# Mutating a nanobody against an ABM domain-containing protein

Target, an ABM domain-containing protein: MAVLVHSEGADWNQELYQATFDRVIPDRSDPPAGLIAHFAGPVEQGGWQVVDVWESEEAFRRFMEEAVLPAAKDLGAPPFDSHLGEVRNSLIP

Starting nanobody, numbered sequentially along the chain: QVQLQESGGGLVQAGGSLRLSCTTSGRGPVPFVISWFRQAPGEEREFVGAIEWGSGRTYYADSVKGRFTISRDNAKNTFYLQMNSLKTEDTAVYYCAAGGSAYPDTPEGMNYWGQGTQVTVSS

Folding the sequences together gives this model.
Amino acid sequence: MAVLVHSEGADWNQELYQATFDRVIPDRSDPPAGLIAHFAGPVEQGGWQVVDVWESEEAFRRFMEEAVLPAAKDLGAPPFDSHLGEVRNSLIP
Amino acid sequence: QVQLQESGGGLVQAGGSLRLSCTTSGRGPVPFVISWFRQAPGEEREFVGAIEWGSGRTYYADSVKGRFTISRDNAKNTFYLQMNSLKTEDTAVYYCAAGGSAYPDTPEGMNYWGQGTQVTVSS
Repeated sequence: MAVLVHSEGADWNQELYQATFDRVIPDRSDPPAGLIAHFAGPVEQGGWQVVDVWESEEAFRRFMEEAVLPAAKDLGAPPFDSHLGEVRNSLIP
Repeated sequence: QVQLQESGGGLVQAGGSLRLSCTTSGRGPVPFVISWFRQAPGEEREFVGAIEWGSGRTYYADSVKGRFTISRDNAKNTFYLQMNSLKTEDTAVYYCAAGGSAYPDTPEGMNYWGQGTQVTVSS
């Protein structure tokens, strides 16, 4: 079952996000298995957010545990939260 | 909010065994790690061990390696700390904590904490 994932870090910014992204997706033509869509940008009140769609919660968790969290640790990154939701409808023109 | 509740603490003789439980409930951010910490009177919280929520990979402090084991139930809402070959220096309040952190061994990386359960090891 596909999942919506909203991630947010109040102390994250574009520079830290980009450094993390470059480490975990070094080749845009070879994205992580199970990633359907990835959107990222600033939060108006400060911080950074990511909205993903994944083919499954398992695929999302595997990528987080194997790639993102290790990279964040290496970069000394502050914490972030992720909230999962069920995909009940979709439209990608 | 994610809610955590420890149970299973008590008095045990040195050399004995005890199993603690940490039950997770509620709504909130997805935890990526469940960690156990302990705190003796007058000391800072000490990392005991952690389990990655998805993979089940475990990590342990050197002081407990080979004696303590972390596991979880099939429903992934209860986590266990099996403590064997207990020593008097294992006496502490044991806390479970949850986080989305890259730092499973650091209290500052935890978003949610249980209230703690007392473990007392007598000689």

Every structure and binding effect described here was computed, not measured.

## p.Pro29Tyr, p.Ser55Tyr and p.Tyr103Ser

These mutations spanned the binder's three CDR loops. Pro29 had rested against target Asp81 and His83, Ser55 had made a backbone hydrogen bond to target Glu65, and Tyr103 had lain against target Lys73 while hydrogen-bonding to the target's Ala77 backbone. Predicted binding went down. The mutant had no reliable pose, so no single mutation could be blamed.

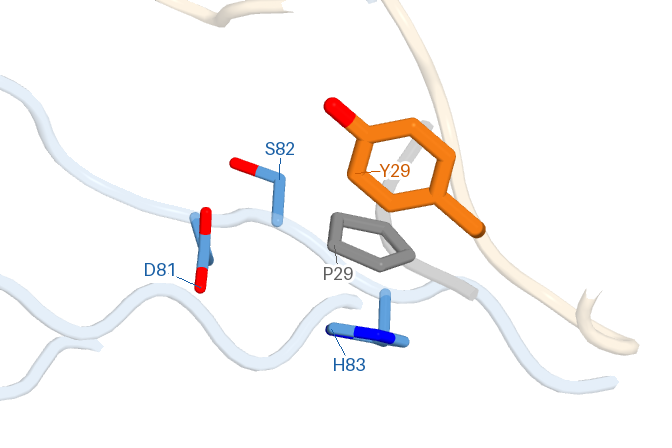
Binder p.Pro29Tyr, old side chain gray and new orange, with target Asp81, Ser82 and His83 in blue. In every panel, a dashed line is a polar contact in that particular model; the text follows the consensus of the predictions, so the two can differ.

## p.Gly54Asp and p.Gly100Thr

Two binder glycines gained side chains. Gly54 had hydrogen-bonded through its backbone to target Glu65, and Gly100 had grazed target Leu69 and Phe80. Computed binding deteriorated, and the binder could not be placed with confidence. An aspartate near Glu65 may have been repelled in this setting.

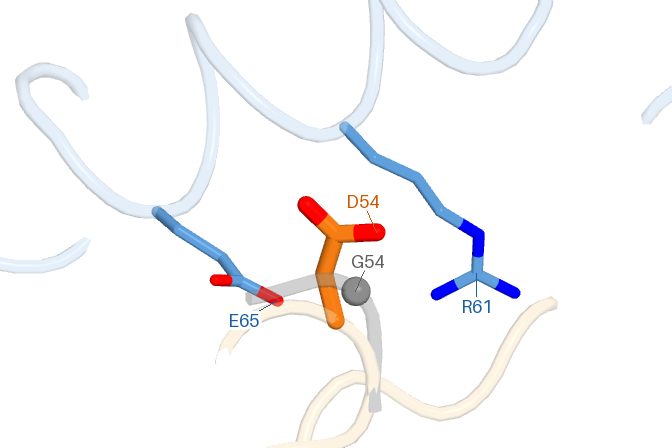
Binder p.Gly54Asp with target Arg61 and Glu65.

## p.Glu52Gln and p.Ser101Thr

Binder Glu52 had sat near the like charge of target Glu65, while Ser101 had brushed target Leu69. With glutamine and threonine installed, the nanobody was predicted to be an inferior binder. No dependable pose emerged to explain why removing an apparent repulsion had not been enough.

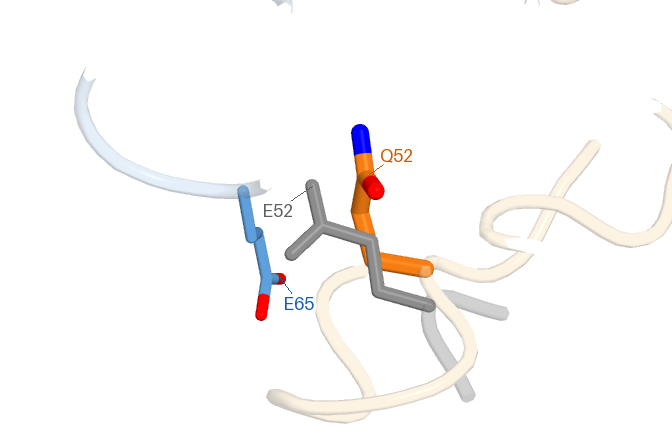
Binder p.Glu52Gln with target Glu65.

## p.Val30Asp and p.Ala102Trp

Binder Val30 had paired backbones with target Ser82 and touched Leu84, while binder Ala102 had nestled against target Leu69, Ala72 and Lys73. Given aspartate and tryptophan, the nanobody was expected to bind worse. Its pose was uncertain, but a charge beside leucine or a bulky ring in alanine's place could each have been costly.

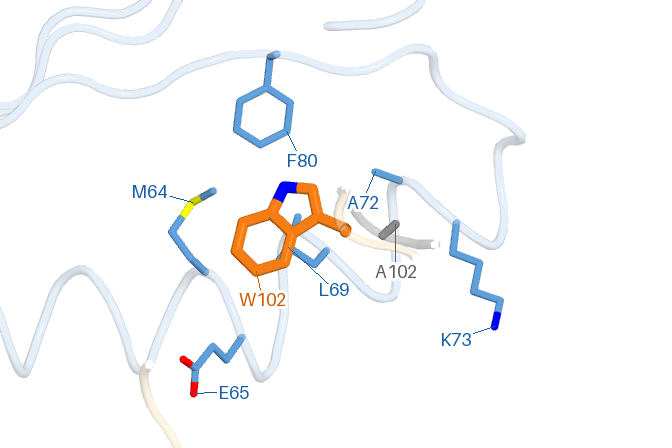
Binder p.Ala102Trp, overlaid on the incumbent's pose, with target residues including Leu69, Ala72 and Lys73.

## p.Arg57His and p.Gly100Met

Binder Arg57 had made no lasting target contact, and Gly100 had only skimmed target Leu69 and Phe80. When histidine and methionine were modeled there, the complex was destabilized. Without a trustworthy pose, the cause stayed open.

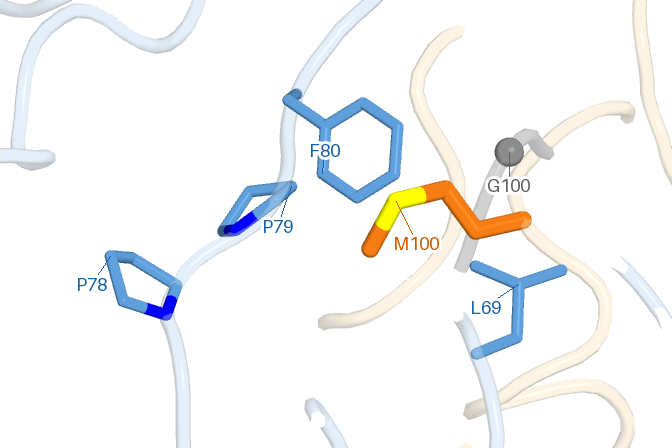
Binder p.Gly100Met with target Leu69, Pro78, Pro79 and Phe80.

## p.Ala102Ser and p.Tyr103Leu

Binder Ala102 and Tyr103 had both leaned on the target helix at Lys73. In this mutant, predicted binding was diminished. No pose was convincing, though serine would have added polarity beside target Leu69, and leucine could not have reproduced tyrosine's hydrogen bond to target Ala77.

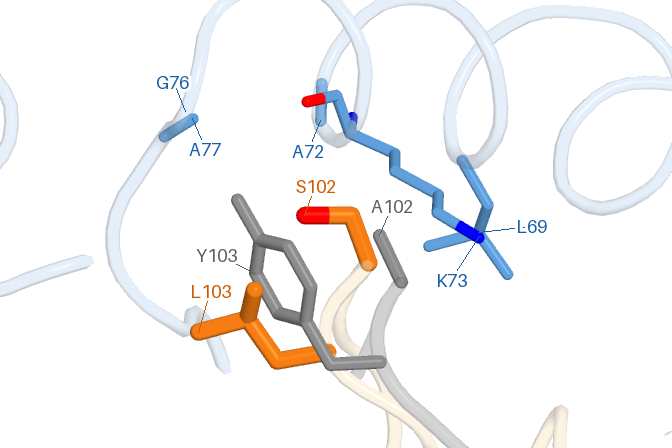
Binder p.Ala102Ser and p.Tyr103Leu with target Leu69, Ala72, Lys73, Gly76 and Ala77.

## p.Glu52Arg, p.Ala102Ser and p.Tyr103Leu

The same pair of mutations facing target Lys73 came with a charge reversal at binder Glu52, the neighbor of target Glu65. Predicted binding fell, and the starting design remained the incumbent. The pose was unresolved, and any attraction between arginine and Glu65 apparently did not rescue the pair.

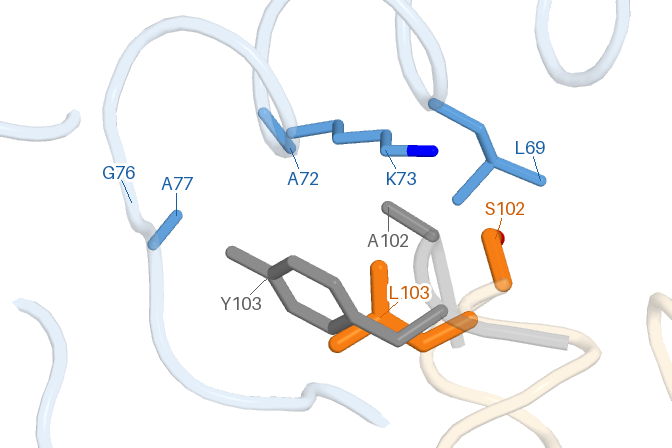
Binder p.Tyr103Leu and p.Ala102Ser, overlaid on the incumbent's pose, with target Leu69, Lys73 and Ala77.

## p.Gly100Thr and p.Asn111Arg

In the binder's CDR3, Gly100 had lightly touched target Leu69 and Phe80, and Asn111 had just reached target Asp81. Predicted binding after these mutations improved, and this mutant became the incumbent.

Thr100 hydrogen-bonded to Asp81, Arg111 formed a salt bridge with it, and binder Val30 settled against target Ser82. Giving that carboxylate a hydrogen-bond donor and a positive partner probably explained the gain, though the two contributions were not separated.

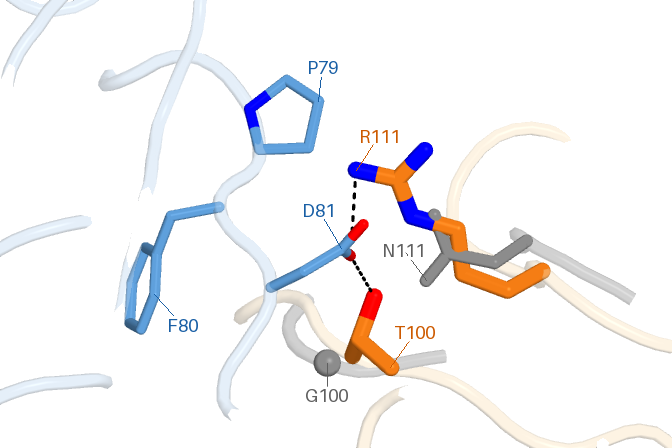
Binder p.Gly100Thr and p.Asn111Arg with target Pro79, Phe80 and Asp81.

## p.Gly28Ser, p.Ala102Ser and p.Arg111Asp

Binder Gly28 had grazed target Ser82 and His83, Ala102 had rested on target Leu69 and Lys73, and Arg111 had paired with target Asp81. With all three mutations installed, the nanobody was computed to be inferior to the incumbent.

Ser28 gained a hydrogen bond to His83, but Ser102 hardly reached Leu69, and Asp111 set a negative charge beside Asp81. Binder Arg27 picked up a salt bridge to target Glu57 while nearing the like-charged target Arg61. Turning the Asp81 attraction into repulsion likely contributed to the loss.

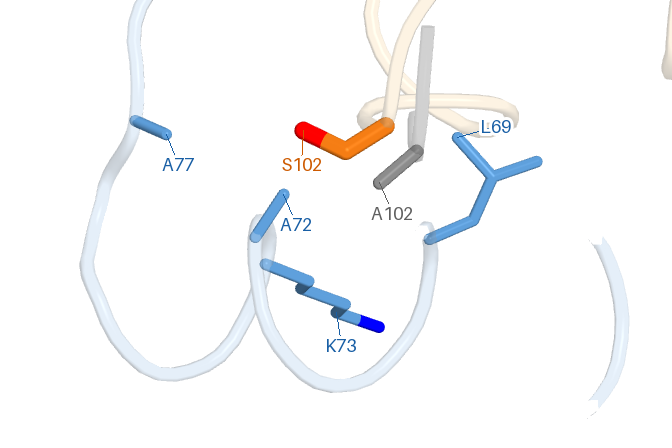
Binder p.Ala102Ser with target Leu69, Ala72, Lys73 and Ala77.

## p.Pro31Ile and p.Glu52Gln

Binder Pro31 had made a backbone hydrogen bond to target Arg61, and Glu52 still faced target Glu65. Given isoleucine and glutamine, the nanobody was predicted to bind far better, and both mutations were carried forward.

Ile31 kept the backbone bond, Gln52 lightly touched Glu65, and binder Val30 gained contact with target Phe60, although binder Phe32 left target Ser82. Relief of repulsion and a less constrained CDR1 may both have helped. Since p.Glu52Gln had lost alongside p.Ser101Thr, neutralizing the charge seemed insufficient as a whole explanation.

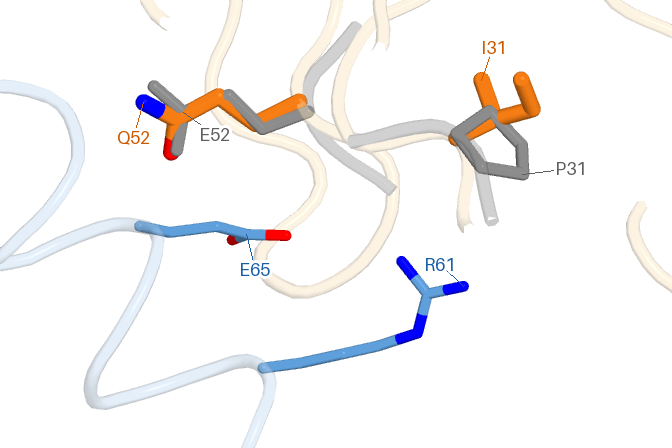
Binder p.Pro31Ile and p.Glu52Gln with target Arg61 and Glu65.

## p.Gly54Asp, p.Ser101Thr and p.Pro104Tyr

Binder Gly54 had bonded through its backbone to target Glu65, Ser101 now lay against target Pro79, and Pro104 had no persistent target contact. When these mutations were modeled, the complex was stabilized, making this mutant the incumbent.

Asp54 lay against target Arg61 but near the like charge of Glu65. Thr101 stayed on Pro79, Tyr104 found no steady partner, and binder Thr100 lost its hydrogen bond to target Asp81. These mixed contacts did not readily explain the gain. Both p.Gly54Asp and p.Ser101Thr had appeared in losing mutants, so their effects probably depended on the surrounding sequence.

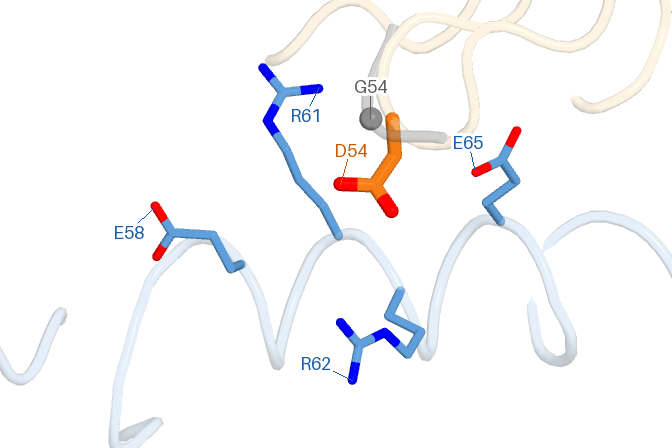
Binder p.Gly54Asp with target Glu58, Arg61, Arg62 and Glu65.

## p.Pro29Tyr, p.Val30Ala and p.Thr100Ile

Binder Pro29 had covered target Asp81 and His83, Val30 had fitted against target Phe60, Ser82 and Leu84, and Thr100 had skimmed target Leu69, Phe80 and Asp81. In this mutant, predicted binding was greatly diminished. No credible pose remained. Replacing the proline and shortening the valine may have undone the backbone pairing with the target strand at Ser82.

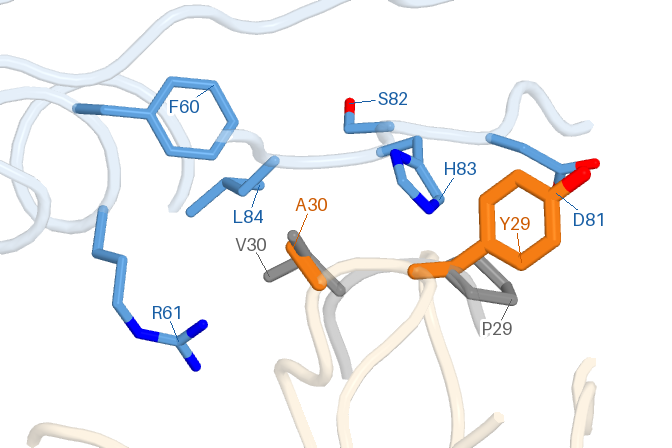
Binder p.Val30Ala and p.Pro29Tyr with target Phe60, Arg61 and Asp81 through Leu84.

## p.Tyr103Phe and p.Arg111Gln

Binder Tyr103 had lain along target Lys73, and Arg111 had bridged to target Asp81. With phenylalanine and glutamine, predicted binding went down. Phe103 kept the lysine contact, whereas Gln111 merely brushed target Pro79, making the missing salt bridge the likelier cause.

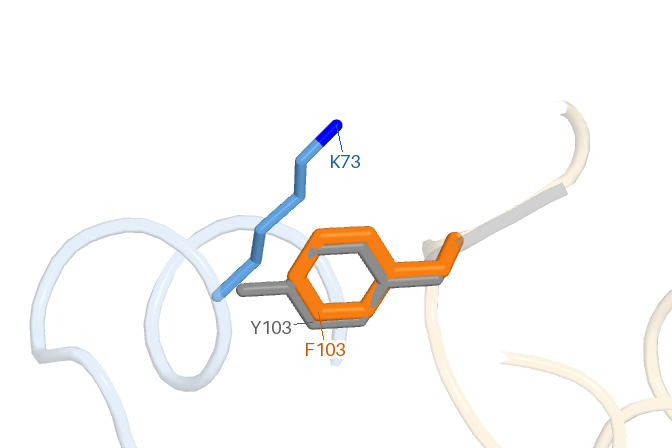
Binder p.Tyr103Phe with target Lys73.

## p.Phe32Tyr and p.Arg111Asn

Binder Phe32 had sat among target Phe60, Arg61, Met64 and Leu69, with Arg111 holding target Asp81. Computed binding after these mutations deteriorated sharply. Tyr32 retained only Met64 and Leu69, Asn111 had no stable contact, and binder Pro29 slipped off target His83. A hydroxyl in this largely hydrophobic patch probably compounded the loss of the salt bridge.

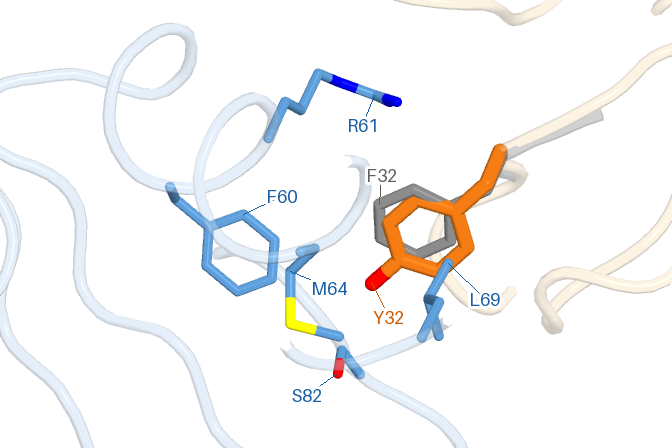
Binder p.Phe32Tyr with target Phe60, Arg61, Met64, Leu69 and Ser82.

## p.Trp53Tyr and p.Ser55Arg

Binder Trp53 had leaned on target Arg61, and Ser55 had hydrogen-bonded to target Glu65 through both backbone and side chain. With tyrosine and arginine installed, the nanobody was predicted to be a poorer binder. Tyr53 still met Arg61, and Arg55 kept the backbone bond but lay against Glu65 without forming a salt bridge. Either the lost serine hydroxyl or the smaller ring could have been responsible.

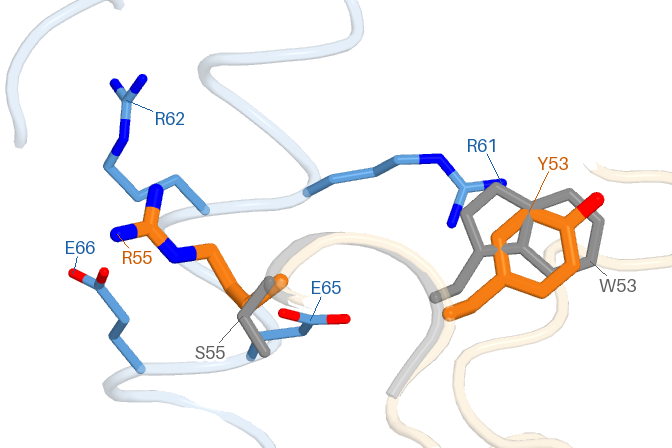
Binder p.Ser55Arg and p.Trp53Tyr with target Arg61, Arg62, Glu65 and Glu66.

## p.Ser55Gly and p.Arg111Gln

Binder Ser55 and Arg111 had engaged target Glu65 and Asp81, respectively. Given glycine and glutamine, the nanobody was expected to bind worse. Neither new residue held a contact, binder Gln52 left Glu65, and binder Asp54 left target Arg61, although binder Phe32 now reached Glu65. Glycine may have loosened CDR2, adding to the lost salt bridge.

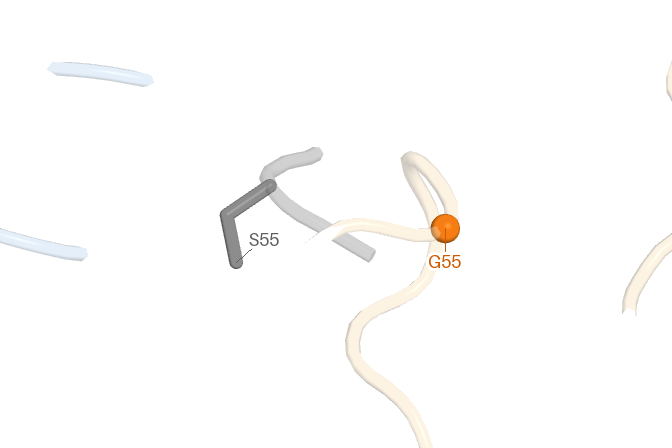
Binder p.Ser55Gly, with the incumbent overlaid on the new pose and no target residue near enough to draw.

## p.Ser55Gly and p.Arg111Tyr

Glycine again replaced binder Ser55, the partner of target Glu65, while tyrosine replaced Arg111 opposite target Asp81. When this pair was modeled, the complex was strongly destabilized. The same CDR2 contacts vanished, binder Phe32 lost target Arg61, and Tyr111 rested on target Pro79 and Asp81. Only position 111 differed from the preceding mutant, suggesting that a bulky ring suited it even less than glutamine.

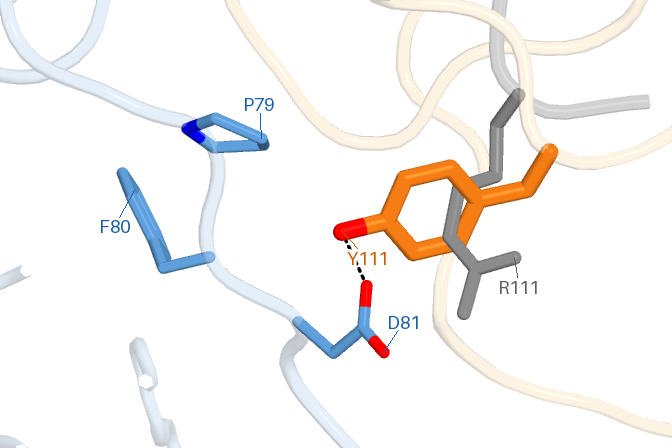
Binder p.Arg111Tyr with target Pro79, Phe80 and Asp81.

## p.Tyr103Glu and p.Arg111Tyr

Binder Tyr103 had covered target Lys73, and Arg111 had paired with target Asp81. In this mutant, predicted binding was much diminished. Glu103 made no lasting contact despite its complementary charge, and Tyr111 scarcely reached Asp81. The lysine seemed more useful as a surface for a ring than as a charge partner, though the lost salt bridge clouded that inference.

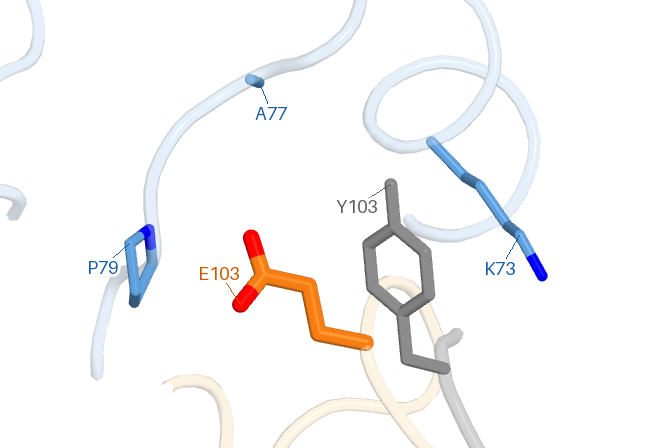
Binder p.Tyr103Glu with target Lys73, Ala77 and Pro79.

## The resulting design and what the predictions favored

The best design carried p.Pro31Ile, p.Glu52Gln, p.Gly54Asp, p.Gly100Thr, p.Ser101Thr, p.Pro104Tyr and p.Asn111Arg. It was predicted to bind far better than the starting nanobody, with a confidently modeled interface.

Its sequence: QVQLQESGGGLVQAGGSLRLSCTTSGRGPVIFVISWFRQAPGEEREFVGAIQWDSGRTYYADSVKGRFTISRDNAKNTFYLQMNSLKTEDTAVYYCAAGTTAYYDTPEGMRYWGQGTQVTVSS

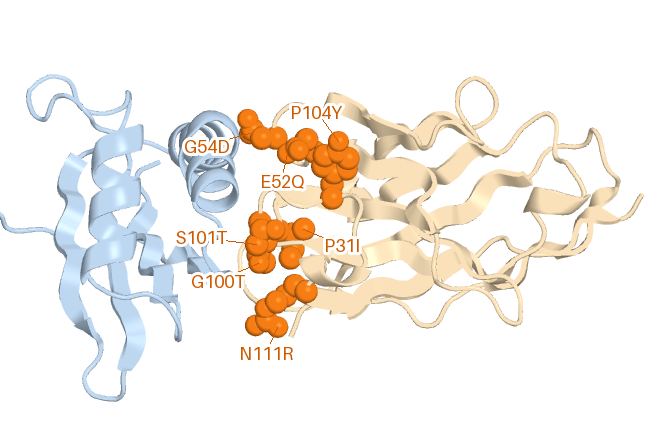
The whole final complex, target pale blue and binder pale orange, with side chains that differ from the start as orange spheres.

Because mutations always came in groups, preferences at single positions remained inferences. In the binder's CDR1, the predictions favored Pro29 and Val30 along the target strand from Asp81 to Leu84, Ile31 with its backbone bonded to target Arg61, and a nonpolar Phe32 against target Phe60, Met64 and Leu69. In CDR2, they favored neutral Gln52 and small, hydrogen-bonding Ser55 at target Glu65, with Trp53 and Asp54 against target Arg61. In CDR3, they favored Thr101 on target Pro79, small Ala102 and an aromatic residue 103 against target Lys73, and positive Arg111 opposite target Asp81.

The changes to avoid, by these predictions, were shrinking or charging binder Val30, adding a hydroxyl to Phe32, replacing Ser55, making Ala102 polar or bulky, and removing the ring at 103. Most consistently, every mutant that gave up Arg111 was predicted to bind worse.